The target was a bacterial glutaredoxin: MAANIEIYTWSTCPFCIRAKALLDKKQAEYQEYTIDGDDVEREKMAKRANGRRSLPQIFIKDQHIGGCDDLYELEDQGKLDQLLEV

The starting design was a 91-residue minibinder: SPSSSLKNLSKKERKIVEELAGNFLEQMRDSQRDFIKRKLRKAGIPPTEKIVEKVLKKEKKKHLKEDAKFVKENFGEKLADKYVELVAELQ

Computed backbone of the complex, before any changes:
């Protein structure tokens, strides 16, 4: 069974595109929240993201993972595949 | 008041450039510094502030090149140039 993955993005954000590329490479299914110009949604994201307001912000199994570089670090550590499983 | 990088931009263009530059710097500051420190420790190199900043400067340059290509493709060369200028100004 696949883990619940949520990613908050801006539609044309370079880091967002790079983060999605890694998830796509893993063939992961994720819920994307595209929040361009939506300050209310950005504040909701920030409350879940330990105060981070930059994009993207990624949550796996309701755990705040962080942004693009945080996701890639998990891959570099060999931890991402296991995290993406239930 | 706006920086010189923003001087000849419309309100919409200014918002785009400011948001992209701010996002770049915040992502690099928080995530990339921690990543660099961990990689240095794994390699047996003390992550002193001076070493971390030197590596961060190199990584920022690499990432900014990639981001500038994306900004050019999606927003044009004018905004990509202003984006790079603003990032340099705010560092």
């Amino acid at each position: 069974m696949a883990a619940n993955i949520e990613i908050y993005t801006w539609s044309t954000c370079p880091f967002c595109i790079r983060a999605k590329a890694l998830l796509d490479k893993k063939q992961a299914e994720y819920q994307e929240y595209t929040i361009d110009g939506d300050d209310v949604e950005r504040e909701k994201m920030a409350k879940r993201a330990n105060g981070r307001r930059s994009l993207p912000q990624i949550f796996i199994k309701d755990q705040h993972i962080g942004g693009c570089d945080d996701l890639y670090e998990l891959e570099d550590q060999g931890k991402l595949d296991q995290l993406l499983e239930v | 008041s706006p920086s010189s990088s923003l001087k000849n931009l419309s309100k919409k263009e200014r918002k785009i450039v400011e948001e992209l530059a701010g996002n770049f710097l915040e992502q690099m500051r928080d995530s990339q510094r921690d990543f660099i420190k961990r990689k240095l420790r794994k390699a047996g190199i003390p992550p002193t502030e001076k070493i971390v900043e030197k590596v961060l400067k190199k990584e920022k340059k690499k990432h900014l090149k990639e981001d500038a290509k994306f900004v050019k493709e999606n927003f044009g060369e004018k905004l990509a140039d202003k984006y790079v200028e603003l990032v340099a100004e705010l560092q």

The site centered on target Pro14 and Phe15, beside a loop running from Arg52 to Pro56. It was flanked by target Arg18 and by an acidic helix bearing Asp69, Asp70 and Glu73. The binder met this surface with helices 2 and 3. All structures, and all judgments of whether binding rose, fell or held, came from computation rather than measurement. Each variant was compared with its parent, the best design up to that point.

The first variant, F24E/R38A, altered helix 2, where Phe24 lay against target Phe15 and Arg38 formed a salt bridge with target Glu73. Predicted affinity decreased, and the complex could not be modelled reliably. Either loss could have been responsible.

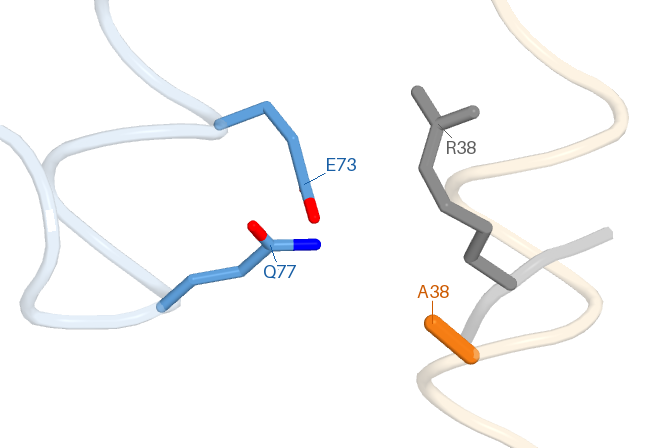
R38A is shown with target Glu73 and Gln77, the old side chain in gray, the new one in orange and target residues in blue. Throughout, dashed lines are the polar contacts of just the one model drawn; a bond that most other predictions lack is treated as absent in the text.

H63D replaced a helix 3 histidine that grazed target Phe15 and Asp69. Predicted affinity was essentially unchanged, and the parent was retained. The aspartate only just reached target Arg18, perhaps too marginally for their opposite charges to matter.

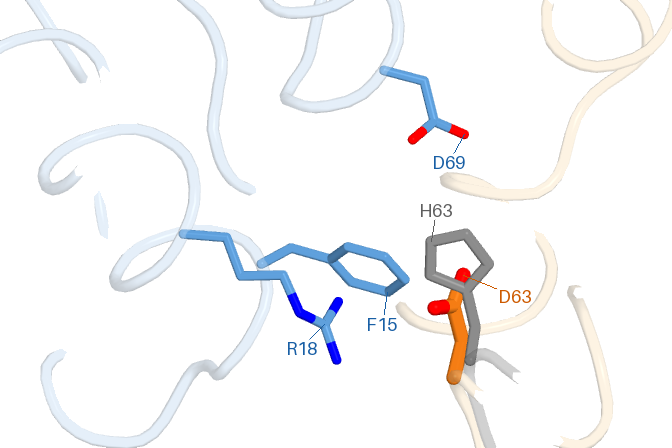
H63D is shown with target Phe15, Arg18 and Asp69.

F70I changed a helix 3 residue that rested on target Pro14 and Ile17. Predicted affinity increased, and this variant became the parent. The binder shifted, placing Ile70 against target Ile17 and Arg18, and Leu20 against target Thr12 and Pro14, while binder Asn23 left the target loop. The smaller, branched side chain may have allowed a better overall fit.

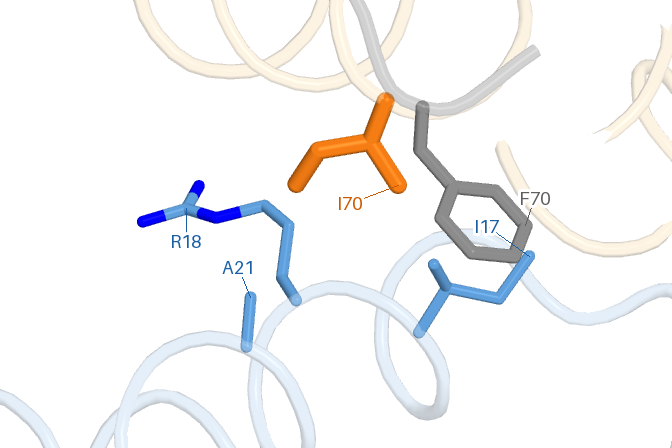
F70I is shown with target Ile17, Arg18 and Ala21, with the old binder superimposed on the new pose.

F24L exchanged the ring lying on target Phe15 for an aliphatic side chain. The variant was expected to bind about as well as the parent and was not kept. Leu24 touched both Pro14 and Phe15 of the target, suggesting that nonpolar bulk could substitute for an aromatic ring here.

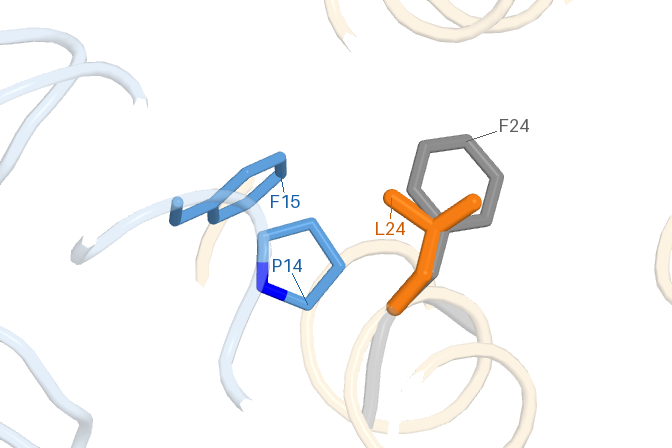
F24L appears beside target Pro14 and Phe15.

Q32M replaced a helix 2 glutamine that was hydrogen bonded to target Asp69. The result was expected to be a weaker binder. Methionine still touched that aspartate, but probably made a poor partner for its charged carboxylate.

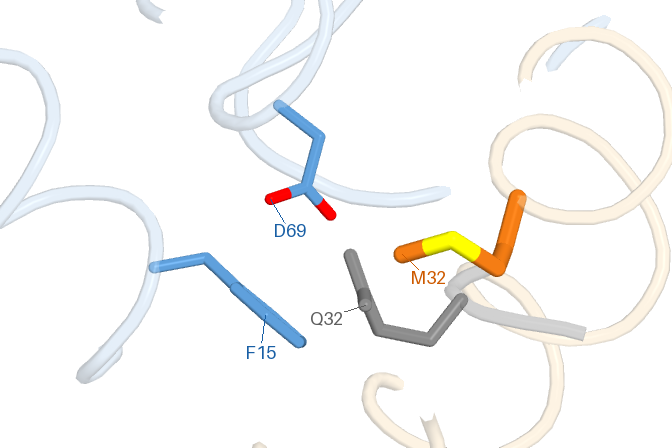
Q32M is shown with target Phe15 and Asp69.

In Q27I, the helix 2 residue replaced had contacted target Phe15 and hydrogen bonded to the backbone of target Leu55. Predicted affinity held steady, and the parent stood. Isoleucine kept only the Phe15 contact, so the hydrogen bond either contributed little or was offset by nonpolar packing.

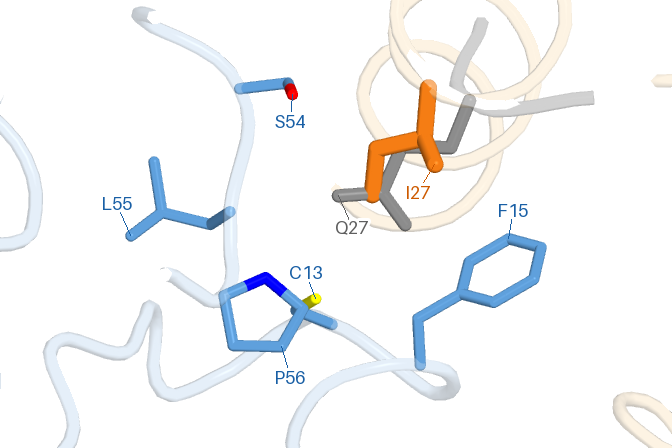
Q27I is shown among target Cys13, Phe15, Ser54, Leu55 and Pro56.

Q27Y put tyrosine in place of the same glutamine, next to target Phe15 and Leu55. Predicted affinity increased greatly, and the replacement was carried forward. Tyr27 lay against target Phe15, Ser54, Leu55, Pro56 and Asp69, and hydrogen bonded to the backbone of target Cys68 and Asp69 and to the Asp69 side chain. Binder Asp30 also gained a salt bridge to target Arg52 and hydrogen bonds to the loop backbone. The ring probably filled space that glutamine and isoleucine could not, while delivering a hydroxyl to polar partners.

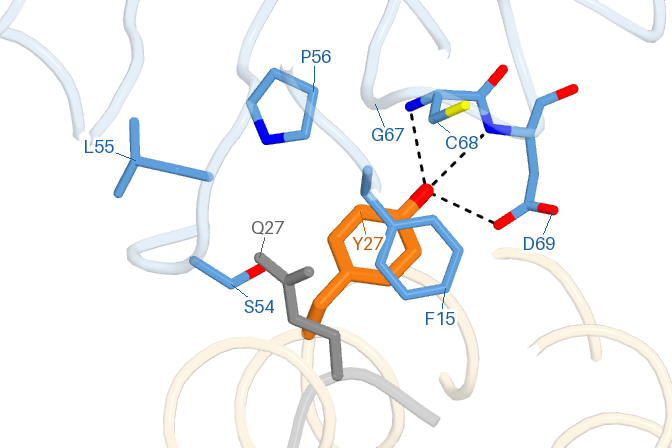
Q27Y is shown among target Phe15, Ser54 to Pro56, and Gly67 to Asp69.

F24G removed the side chain through which position 24 met target Phe15. Predicted affinity decreased sharply, and no dependable model of the complex emerged. Unlike leucine, glycine offered nothing to cover the target ring, and it may also have destabilized helix 2.

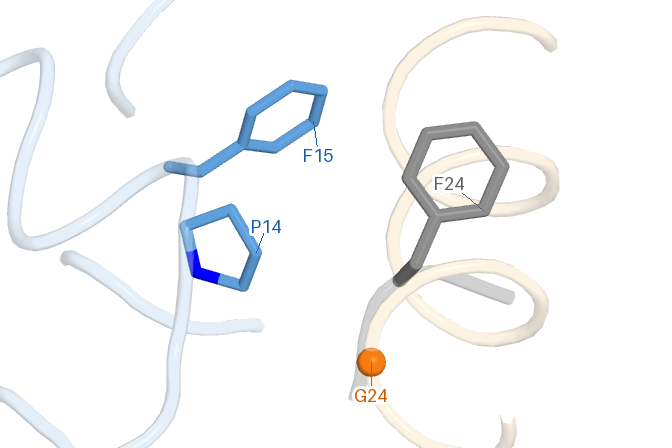
F24G appears beside target Pro14 and Phe15.

E66R reversed the charge of a helix 3 residue in marginal contact with target Arg18. There was little change in predicted affinity, and the glutamate stayed. Arg66 lay against the target arginine despite their like charges, possibly because solvent softened the repulsion.

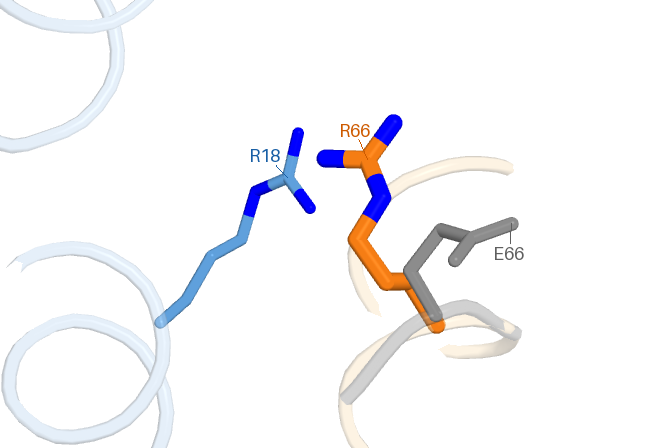
E66R is shown with target Arg18.

Q32K replaced a glutamine that, in this parent, only brushed target Asp69. The variant was expected to be a stronger binder and became the parent. Lys32 formed a salt bridge with that aspartate. Taken with the methionine result, this suggested that complementary charge mattered more than contact alone.

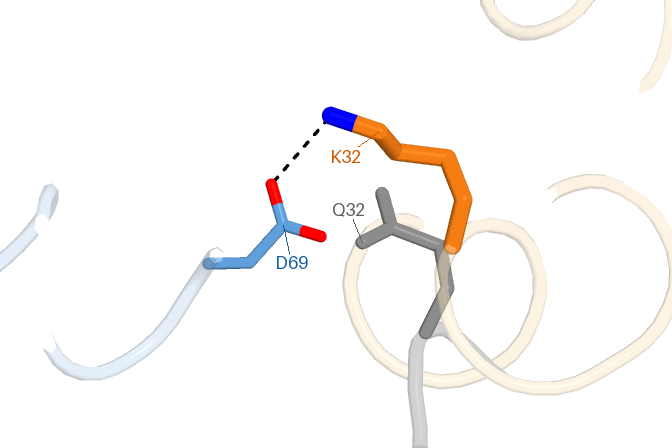
Q32K is shown with target Asp69.

M28H altered another helix 2 residue resting on target Phe15. A large decrease in predicted affinity followed. Histidine still touched the ring, but binder Phe24 lost contact with target Pro14, as did binder Asn74 with target Ile17. A rigid, polar side chain probably suited this hydrophobic cluster less well than flexible methionine.

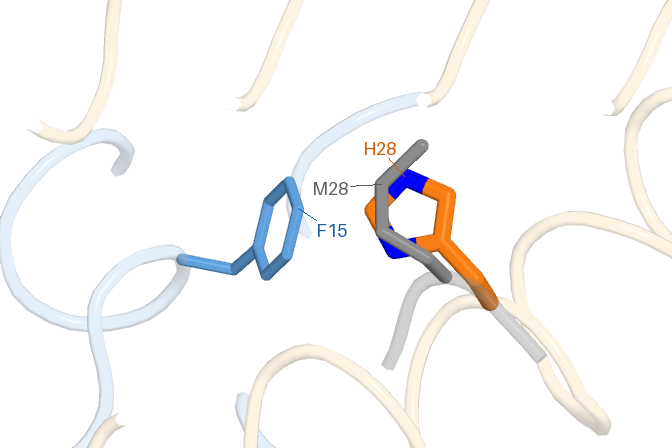
M28H appears beside target Phe15.

L20R replaced the helix 2 leucine that covered target Thr12 and Pro14. Predicted affinity decreased. Arg20 retained only the proline contact, and binder Glu19 lost its hydrogen bond to target Thr12. The long, charged side chain apparently fitted this patch poorly.

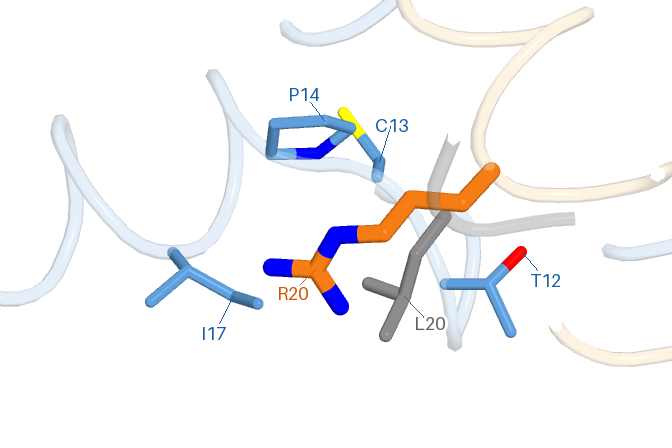
L20R is shown with target Thr12, Cys13, Pro14 and Ile17.

H63D/Y83F changed His63, now against target Phe15 and Arg18, together with Tyr83 of helix 4, which touched target Pro14. Predicted affinity increased, and both replacements entered the parent. Asp63 kept the Phe15 contact and engaged target Arg18 through a salt bridge and a backbone hydrogen bond, although it lay near the like charge of target Asp69. Phe83 stayed on the proline. Either charge pairing or a less polar ring might have helped. H63D alone had been neutral in an earlier parent, but its surroundings had since changed, so neither replacement could be given the credit.

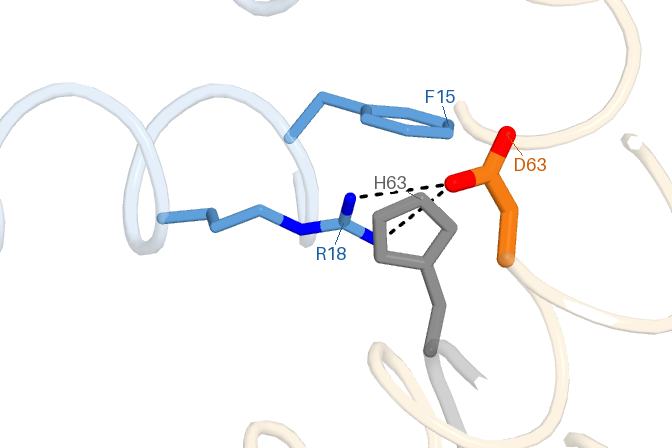
H63D is shown with target Phe15 and Arg18.

Y27K/D34Q replaced the tyrosine spanning target Phe15, the loop and Asp69, along with a helix 2 aspartate paired with target Arg52. This variant was expected to be a much weaker binder. In the shifted complex, Lys27 scarcely reached target Ser54 and Asp69, Gln34 had no consistent partner, and binder Phe24 left target Phe15. Loss of the ring, the salt bridge or both could explain the result.

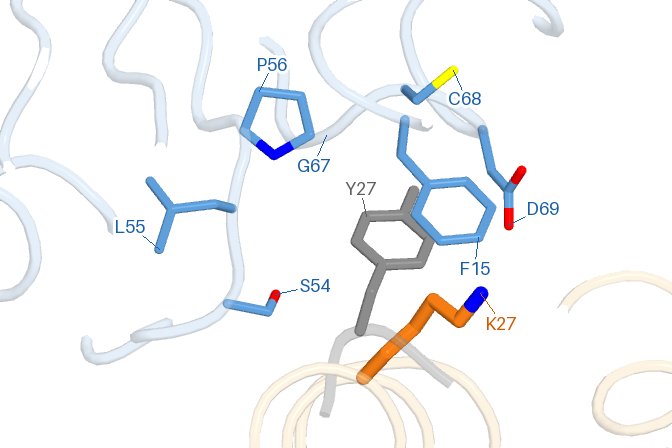
Y27K is shown among target Phe15, Ser54 to Pro56, and Gly67 to Asp69.

D30E lengthened a helix 2 side chain that formed a salt bridge with target Arg52 and hydrogen bonds with target Arg53 and Ser54. Predicted affinity was about the same, so the aspartate remained. Glu30 lost the salt bridge but preserved the hydrogen bonds, which may have been the more important interaction.

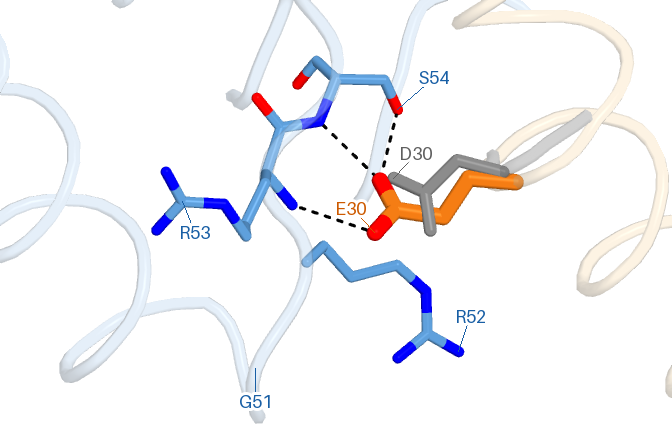
D30E is shown with target Gly51, Arg52, Arg53 and Ser54.

F35K replaced a helix 2 ring lying across target Asp69, Asp70 and Glu73. Predicted affinity decreased. Lys35 formed salt bridges with the latter two, but packed only against the first, and binder Tyr27 lost packing against target Cys68 and Asp69. The new ion pairs apparently did not repay the loss of the ring's broad surface.

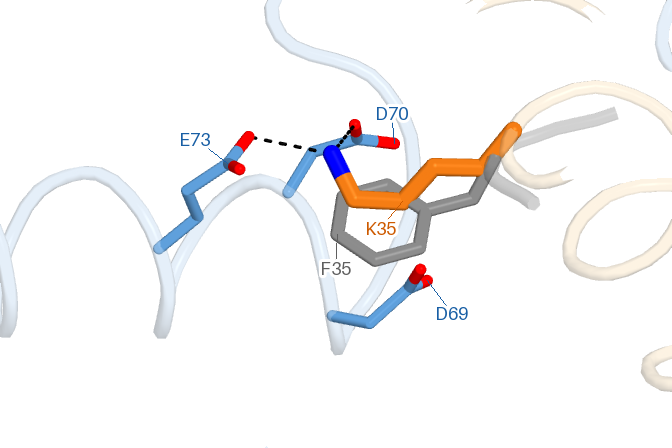
F35K is shown with target Asp69, Asp70 and Glu73.

E26T shortened a helix 2 residue that touched target Trp10 and paired with target Arg42. Predicted affinity hardly moved, and the parent was kept. Thr26 contacted target Ser54 instead, suggesting that the original interactions were dispensable or readily compensated.

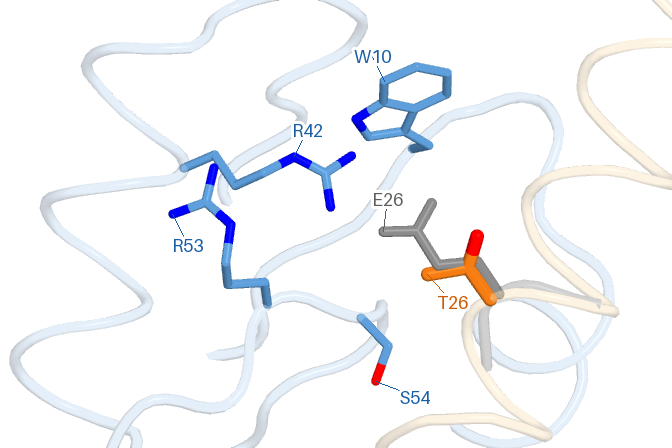
E26T is shown with target Trp10, Arg42, Arg53 and Ser54.

The best design overall carried Q27Y/Q32K/H63D/F70I/Y83F. Its interface was modelled with confidence, and it was expected to be a much stronger binder than the starting design.

Its sequence was: SPSSSLKNLSKKERKIVEELAGNFLEYMRDSKRDFIKRKLRKAGIPPTEKIVEKVLKKEKKKDLKEDAKIVKENFGEKLADKFVELVAELQ

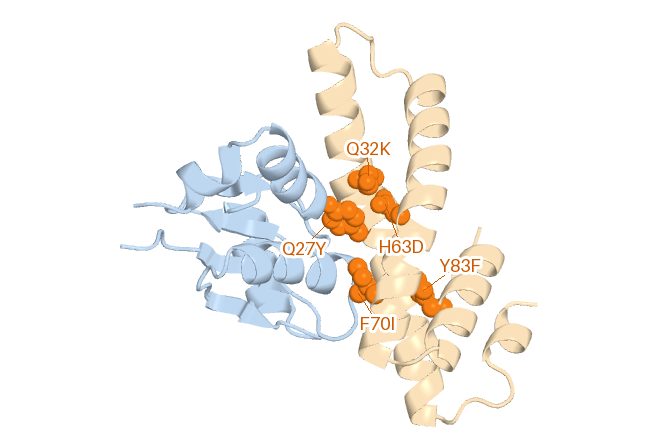
The final complex is shown with the target in pale blue, the binder in pale orange and the side chains that differ from the start as orange spheres.

The predictions favored a binder that enclosed target Pro14 and Phe15 in nonpolar side chains: leucine at binder position 20, phenylalanine or leucine at 24, and methionine at 28. Isoleucine at 70 suited the adjoining target Ile17 and Arg18. The largest gain came from tyrosine at 27, which combined packing with hydrogen bonds to target Cys68 and Asp69. Around this center, the predictions favored lysine at 32 for target Asp69, either acidic residue at 30 for the target loop, and phenylalanine at 35 across the acidic helix. Binder Asp63 and Phe83 were favored as a pair, while positions 26 and 66 tolerated the replacements tried. The changes to avoid were those that stripped bulk from the hydrophobic center, introduced polar or charged groups into it, left target Asp69 facing methionine at 32, or traded the ring at 35 for salt bridges.